Designing an antibody against a DUF3977 family protein

The target is a DUF3977 family protein from Paenibacillaceae: MKYIEAGIGNRWWLRTEIEHADGTEEERRGAVGPIRIRSLYVRLWIGRRVYILDTRDGWKSGRKRQKRFKLVLGLCSF

The starting antibody Fv, numbered sequentially along each chain, is: VH: EVQLLESGGGLVQPGGSLRLSCAASGFTFDYYAMSWVRQAPGKGLEWVSTISYNGDYTYDAESVKGRFTISRDNSKNTLYLQMNSLRAEDTAVYYCAKDPRGFPRPRYIPEKIPWGQGTLVTVSS VL: QSALTQPRSVSGSPGQSVTISCTGTRSDVGDLKYVSWYQQHPGKAPKVIIYDDSKRPSGVPDRFSGSKSGNTASLTISGLQAEDEADYYCSARIKLILLFGGGTKVTVL

Here is the predicted structure of the unmutated complex.
């Protein structure tokens, strides 16, 4: 699966994380195709709280020790 | 709520077969690798087998290789373990476990990571 | 034989800290990766208390902390409480293969 993410915090970035089915992982700069959308998601770290909403996997939240602002917009691709 | 429910355990003679099932709910099943882990009475946890999220890769412990076959049906949110040529040392509670890495790969997002309640397999004459 | 070595038992008084080690014993393991810790009370299923070396799932108290260096991982329980008395297992992952420790019984005095 590929995870194409754009994030905003101290700076903005665009990356693709690749999780291969055999359990190996890699990260690449930019958006890496091909794209076959499975889900869209947003991740927000605001204050000591982090929230994730994924269109297929639903809602999750958690606590952090450090205060921060970070917004990530992403998609999961086949 | 995230749930894993194992079934199909029972008493079987040596050389017999059983098929275990694990019903998953409350999460997107085909995002995660799934494992079987067993625990013999009074013993520790032992990894049995793992299947990738899409079913294309399977990994088996040496002690069960060639005898046990892990599979999944992502349309039914179900994990399976076909156990053949059962031996006395296969007697254990069998647990279904979701890969704890979460989705998208957990950075700092805690989540509950369930294991099932287990199903007992007893191999005895 | 377990691929990861843990002490058989550790004990501490309420309010104290205990640390459980987890060390790779085979040369093909190398440095430990994706370390998880499981808590198991008698008669119950295991519960994940640490994943990805040091992260706590939702609902796990922050008195549980994990760390890792090289082929050794550690679980520290600070502020020990009676309900922490349980068996604790470490695990590590090579691709999708799971390695388990033999387990450690924590006794609260």
């Amino acid at each position: 699966m590929k995870y194409i993410e754009a994030g905003i915090g101290n700076r903005w970035w665009l990356r693709t994380e690749i999780e291969h089915a055999d359990g190996t992982e890699e990260e690449r700069r930019g958006a890496v195709g091909p794209i076959r959308i499975r889900s869209l998601y947003v991740r927000l770290w605001i204050g000591r709280r982090v929230y994730i909403l994924d269109t297929r996997d639903g809602w999750k939240s958690g606590r952090k020790r450090q205060k921060r602002f970070k917004l990530v917009l992403g998609l999961c691709s086949f | 709520e995230v749930q894993l429910l194992e079934s199909g355990g029972g008493l079987v003679q040596p050389g017999g077969s059983l098929r275990l099932s694990c019903a998953a709910s409350g999460f997107t099943f085909d995002y995660y690798a799934m494992s079987w882990v067993r625990q013999a009475p009074g013993k520790g946890l032992e990894w049995v087998s793992t299947i990738s999220y899409n079913g294309d890769y399977t990994y088996d412990a040496e002690s069960v290789k060639g005898r046990f076959t892990i599979s999944r049906d992502n349309s039914k949110n179900t994990l399976y373990l076909q156990m053949n040529s059962l031996r006395a040392e296969d007697t254990a509670v069998y647990y279904c476990a979701k890969d704890p890495r979460g989705f998208p790969r957990p950075r700092y997002i805690p989540e509950k990571i369930p294991w099932g309640q287990g199903t007992l397999v007893t191999v005895s004459s | 034989q377990s691929a990861l070595t843990q002490p058989r038992s550790v004990s501490g008084s309420p309010g104290q800290s205990v640390t459980i080690s987890c060390t790779g014993t085979r040369s093909d393991v190398g440095d430990l990766k994706y370390v998880s810790w499981y808590q198991q009370h008698p008669g119950k299923a295991p519960k994940v208390i640490i994943y990805d070396d040091s992260k706590r799932p939702s609902g796990v108290p922050d008195r549980f902390s994990g760390s890792k260096s090289g082929n050794t991982a550690s679980l520290t329980i600070s502020g020990l409480q009676a309900e922490d008395e349980a068996d604790y297992y470490c695990s590590a992952r090579i691709k999708l293969i799971l390695l388990f420790g033999g387990g450690t019984k924590v006794t609260v005095l």

All structures and binding outcomes here are computed predictions, not measurements.

Problem. Heavy-chain Tyr31 rests against target Met1, Arg38 and Arg56 and hydrogen-bonds to Ser39. If we swap tyrosine 31 to valine, how does the mutant's affinity compare with the starting design's?

Solution. The predictions match closely, so the start remains the working design. Valine still touches target Met1 and Arg38, suggesting that the ring and hydroxyl are dispensable.

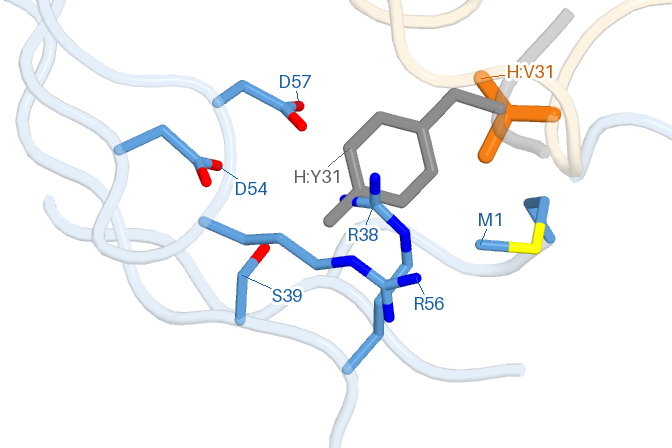
Heavy-chain tyrosine 31 to valine, with the old side chain gray, the new one orange, and target residues including Met1, Arg38 and Ser39 blue. These views use one predicted model apiece and draw its polar contacts as dashes; the text counts only contacts that most of the models share.

Problem. Heavy-chain Pro106 has no stable target contact, while Tyr108 touches target Lys64 and makes a backbone hydrogen bond to it. Does swapping proline 106 to tyrosine and tyrosine 108 to phenylalanine tighten binding?

Solution. Yes, tighter binding is predicted, and both swaps are kept. Tyr106 meets target Ile52 and Lys60 and hydrogen-bonds to Asp57, while Phe108 lies against target Trp45 and Val50. Heavy-chain Arg105 also gains salt bridges to target Asp54 and Asp57. Better coverage of hydrophobic strand residues may help, though neither swap can be credited alone.

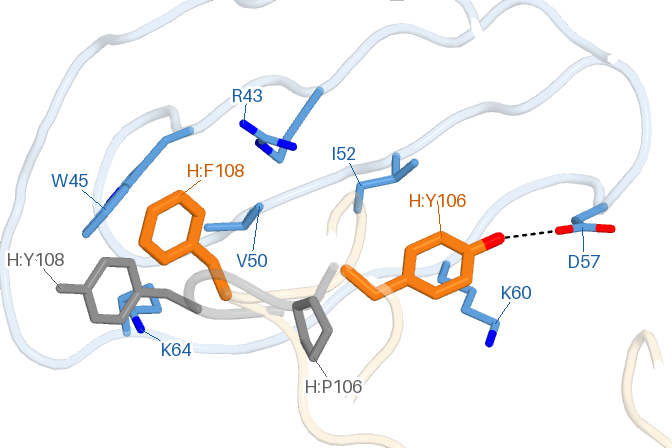
Heavy-chain proline 106 to tyrosine and tyrosine 108 to phenylalanine, with target Trp45, Val50, Ile52 and Lys60.

Problem. Heavy-chain Arg101 forms salt bridges with target Glu19 and Glu25. Would binding be better or worse after swapping arginine 101 to glutamate?

Solution. Worse, by prediction, so arginine stays. Glutamate finds no lasting contact, probably because the acidic patch repels it.

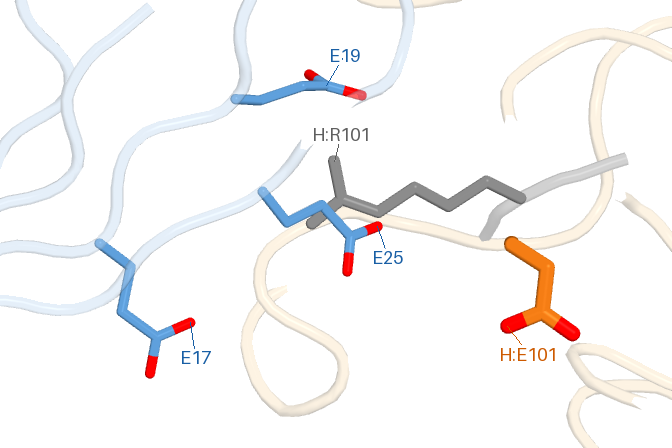
Heavy-chain arginine 101 to glutamate, with target Glu17, Glu19 and Glu25.

Problem. At the same pair of target glutamates, we swap heavy-chain arginine 101 to histidine. Would this mutant outcompete the working design?

Solution. Plausibly not; they are predicted to be evenly matched, and arginine stays. Histidine hydrogen-bonds to target Glu25, so a compatible polar partner may suffice here, although new light-chain salt bridges could also compensate.

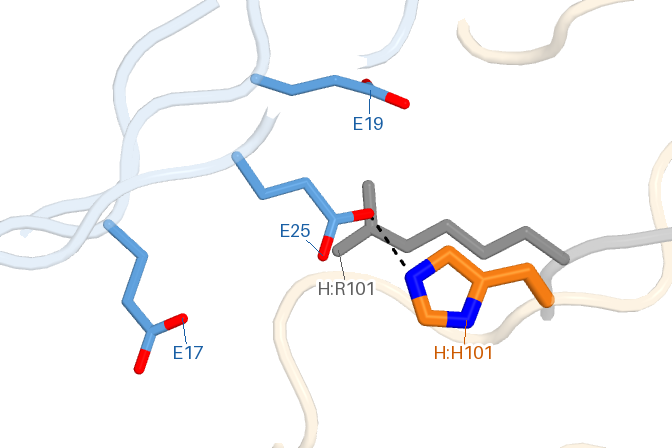
Heavy-chain arginine 101 to histidine, with target Glu17, Glu19 and Glu25.

Problem. Heavy-chain Ser52 sits against target Ala21. Might swapping serine 52 to proline weaken binding?

Solution. Yes, poorer binding is expected, and we keep serine. Proline only grazes target Ala21, and heavy-chain Tyr53 loses that contact. The rigid ring may distort the antibody loop.

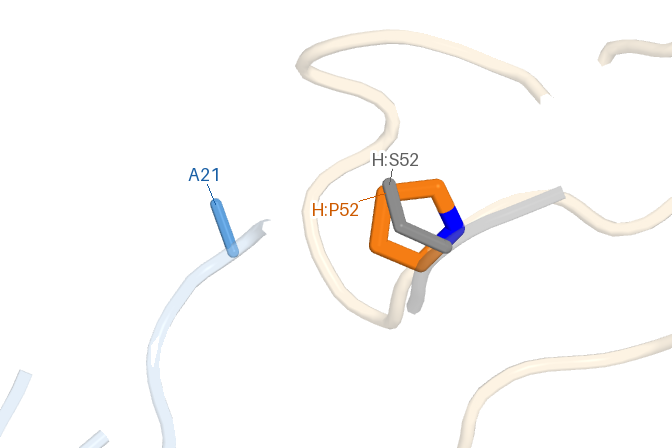
Heavy-chain serine 52 to proline, with target Ala21.

Problem. Light-chain Leu96 lies against target Asp22 and Gly23. How would you describe the impact of swapping leucine 96 to glutamine?

Solution. Strongly negative in the prediction, so leucine stays. The mutant cannot be placed reliably on the target, leaving no contacts to interpret. Possibly this spot needs a nonpolar side chain.

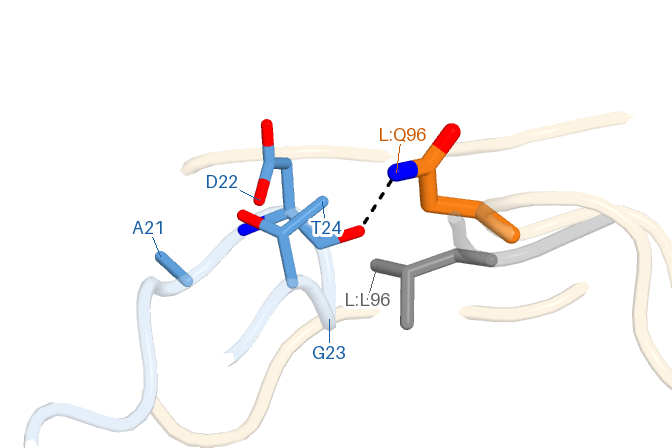
Light-chain leucine 96 to glutamine, with target Ala21, Asp22, Gly23 and Thr24.

Problem. Heavy-chain Phe103 touches target Tyr3. After swapping phenylalanine 103 to tyrosine, how does affinity compare with the working design's?

Solution. Predicted affinity is much the same, and we keep phenylalanine. Tyrosine also touches target Tyr3, and its hydroxyl apparently adds little.

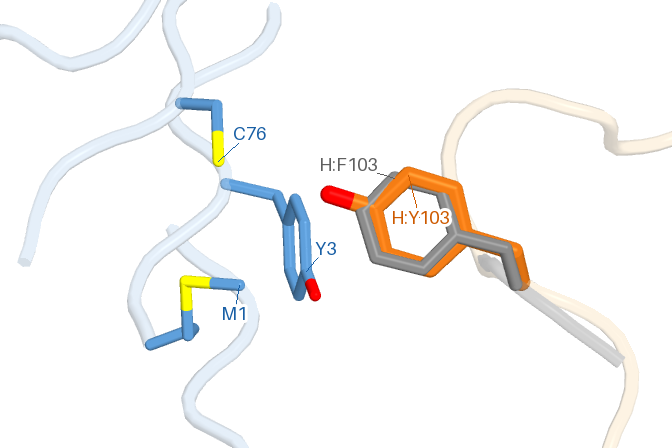
Heavy-chain phenylalanine 103 to tyrosine, with target Met1, Tyr3 and Cys76.

Problem. Return to light-chain Leu96, against target Asp22 and Gly23. Does swapping leucine 96 to serine give tighter binding?

Solution. No, predicted binding is far weaker, again without a trustworthy arrangement of the complex, and leucine stays. Both a long and a short polar replacement fare badly, suggesting that leucine's shape and hydrophobicity matter.

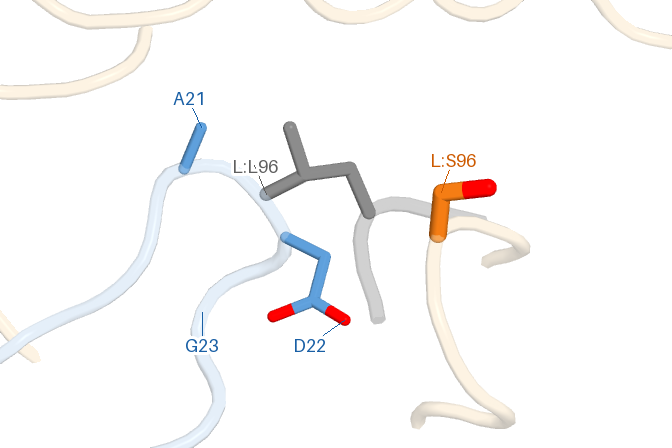
Light-chain leucine 96 to serine, with target Ala21, Asp22 and Gly23.

Problem. Heavy-chain Asn54 only brushes target Ala21. Would the antibody bind better or worse after swapping asparagine 54 to aspartate?

Solution. Worse, as modelled, so the swap is dropped. Aspartate makes the same marginal contact, while heavy-chain Ile109 loses target Lys60 and Ser61. Negative charge near an acidic target loop may be unwelcome, but the local contacts do not explain the result.

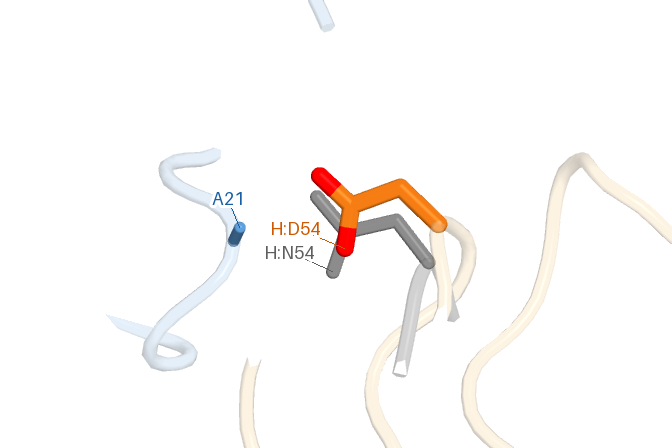
Heavy-chain asparagine 54 to aspartate, with target Ala21.

Problem. Heavy-chain Asp30 forms salt bridges with target Arg38 and Arg56. Would a mutant changing aspartate 30 to threonine outcompete the working design?

Solution. No, it is predicted to lose, and aspartate stays. Threonine hydrogen-bonds to target Arg38, which probably cannot replace the charge pairing.

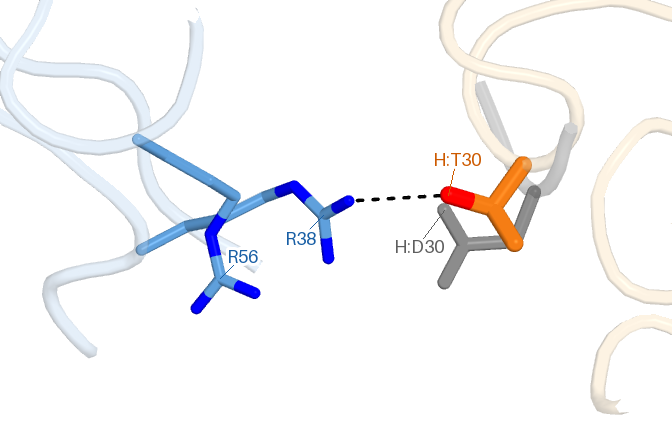
Heavy-chain aspartate 30 to threonine, with target Arg38 and Arg56.

Problem. Heavy-chain Tyr57 touches target Ala21 and Asp22, and heavy-chain Phe108 touches target Trp45 and Val50. Might swapping tyrosine 57 to phenylalanine and phenylalanine 108 to aspartate weaken binding?

Solution. No, similar binding is expected, and neither swap is kept. Both positions retain those partners, and Asp108 adds a salt bridge to target Lys70. That could offset the lost aromatic surface, but the two swaps' effects cannot be separated.

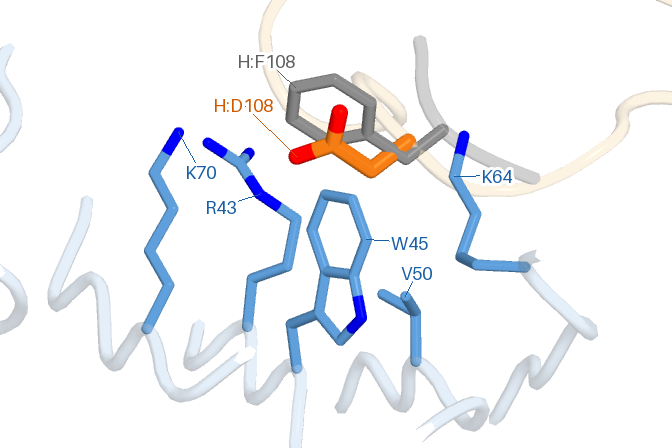
Heavy-chain phenylalanine 108 to aspartate, with target Trp45, Val50 and Lys70.

Problem. Heavy-chain Asn54, recall, scarcely reaches target Ala21. What is the impact of swapping asparagine 54 to tyrosine?

Solution. The predicted impact is negative, so asparagine stays. Tyrosine reaches target Met1 and Phe78, but the antibody shifts. Despite other new contacts, heavy-chain Thr28 loses its hydrogen bond to target Asp57, and heavy-chain Asp30 its salt bridge to target Arg38. Accommodating the ring seems to cost more than it returns.

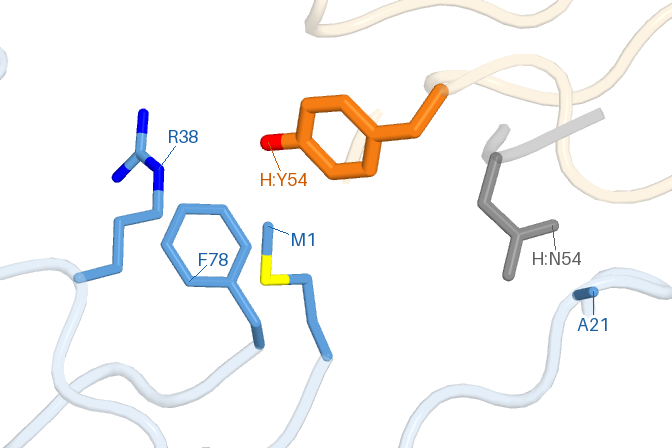
Heavy-chain asparagine 54 to tyrosine, with target Met1, Ala21, Arg38 and Phe78.

Problem. Heavy-chain Phe103 still leans on target Tyr3. If we swap phenylalanine 103 to lysine, how does the mutant compare with the working design?

Solution. It is predicted to bind better and becomes the working design. Lysine trades the aromatic contact for a salt bridge with target Glu19. Beside this acidic strand, positive charge appears more useful than either ring tried.

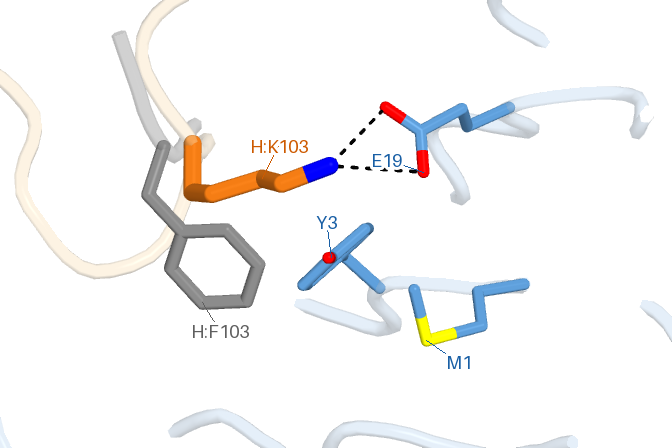
Heavy-chain phenylalanine 103 to lysine, with target Met1, Tyr3 and Glu19.

Problem. Heavy-chain Arg105 touches target Tyr41 and Ile52, pairs with Asp54 and Asp57, and makes a backbone hydrogen bond to Arg43. Does swapping arginine 105 to lysine tighten binding?

Solution. Yes, in the prediction, and we keep it. Lysine preserves those contacts and adds target Tyr3. Meanwhile, target Asp57 exchanges a hydrogen bond with heavy-chain Tyr106 for one with heavy-chain Tyr31. The slimmer side chain may fit better while supplying the same charge.

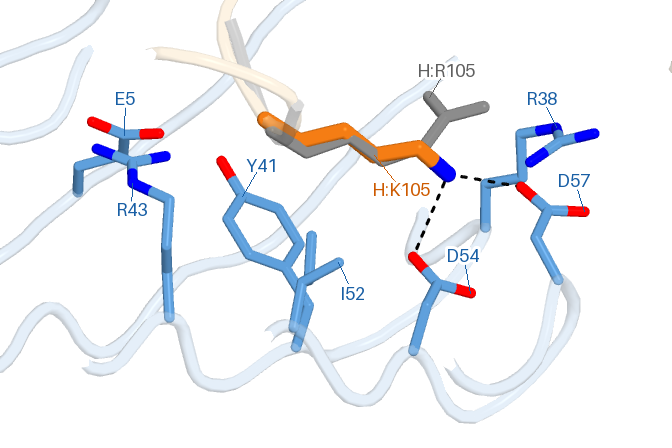
Heavy-chain arginine 105 to lysine, with target Tyr41, Arg43, Ile52, Asp54 and Asp57.

Problem. Heavy-chain Tyr31 now touches target Met1, Arg38 and Asp57, hydrogen-bonding to the last. In this setting, would the antibody hold the target more or less tightly after swapping tyrosine 31 to valine?

Solution. More tightly, as computed, and valine is carried forward. It touches only target Arg38, and heavy-chain Tyr53 loses a hydrogen bond to the target's Met1 backbone, so the contacts do not explain the gain. The same swap is neutral in the starting design, suggesting that its value depends on the intervening changes.

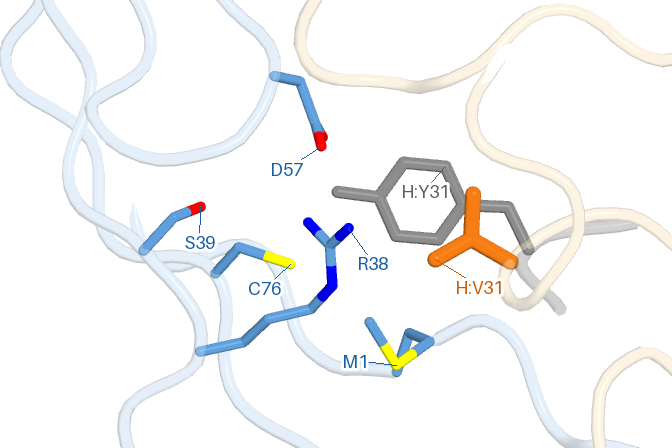
Heavy-chain tyrosine 31 to valine, with target Met1, Arg38 and Asp57.

Problem. Heavy-chain Tyr106 lies against target Ile52 and Lys60. Would a mutant changing tyrosine 106 to phenylalanine outcompete the working design?

Solution. No, it is expected to lose, and tyrosine stays. Phenylalanine keeps both partners. The hydroxyl seems to matter, but the contacts do not show why, since its hydrogen bond to target Asp57 is already gone.

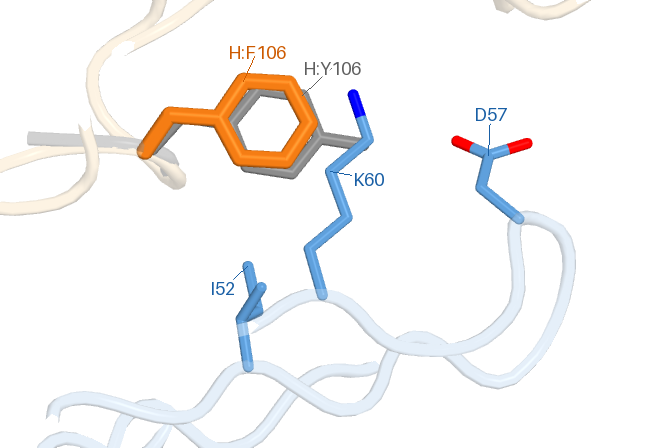
Heavy-chain tyrosine 106 to phenylalanine, with target Ile52, Asp57 and Lys60.

The best design overall carries heavy-chain Val31, Lys103, Lys105, Tyr106 and Phe108, with the light chain unchanged. Its interface is modelled with confidence, and it is predicted to bind far better than the start.

Its sequence is: VH: EVQLLESGGGLVQPGGSLRLSCAASGFTFDVYAMSWVRQAPGKGLEWVSTISYNGDYTYDAESVKGRFTISRDNSKNTLYLQMNSLRAEDTAVYYCAKDPRGKPKYRFIPEKIPWGQGTLVTVSS VL: QSALTQPRSVSGSPGQSVTISCTGTRSDVGDLKYVSWYQQHPGKAPKVIIYDDSKRPSGVPDRFSGSKSGNTASLTISGLQAEDEADYYCSARIKLILLFGGGTKVTVL

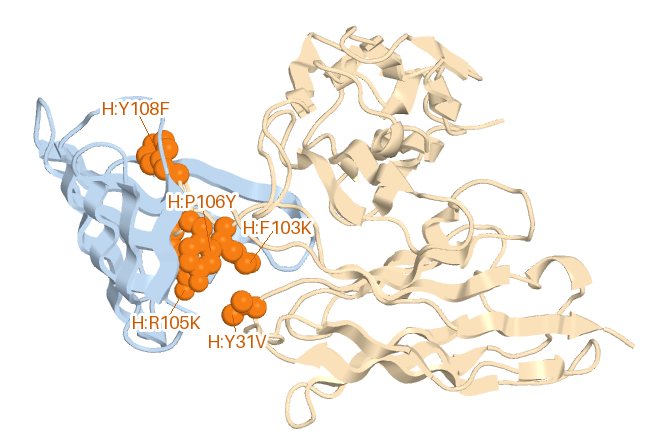
The final complex, with the target pale blue, the antibody pale orange, and side chains that differ from the start as orange spheres.

What, then, does this target want? The predictions favor a third heavy-chain binding loop that complements its acidic residues, with lysine at 103 for target Glu19, lysine at 105 for target Asp54 and Asp57, and arginine or histidine at 101 for target Glu25. The same loop covers target Trp45, Val50 and Ile52 using heavy-chain Tyr106, Phe108 and Ile109. Tyrosine is preferred to phenylalanine at 106, while 108 appears more tolerant.

Around that loop, the predictions favor aspartate at heavy-chain 30 for the target's arginines and, with the other swaps in place, valine at heavy-chain 31. Against target Ala21 to Gly23, they favor keeping heavy-chain Ser52 and Asn54 and light-chain Leu96. They argue against glutamate at heavy-chain 101, proline at heavy-chain 52, aspartate or tyrosine at heavy-chain 54 and, most strongly, the polar replacements glutamine and serine at light-chain 96.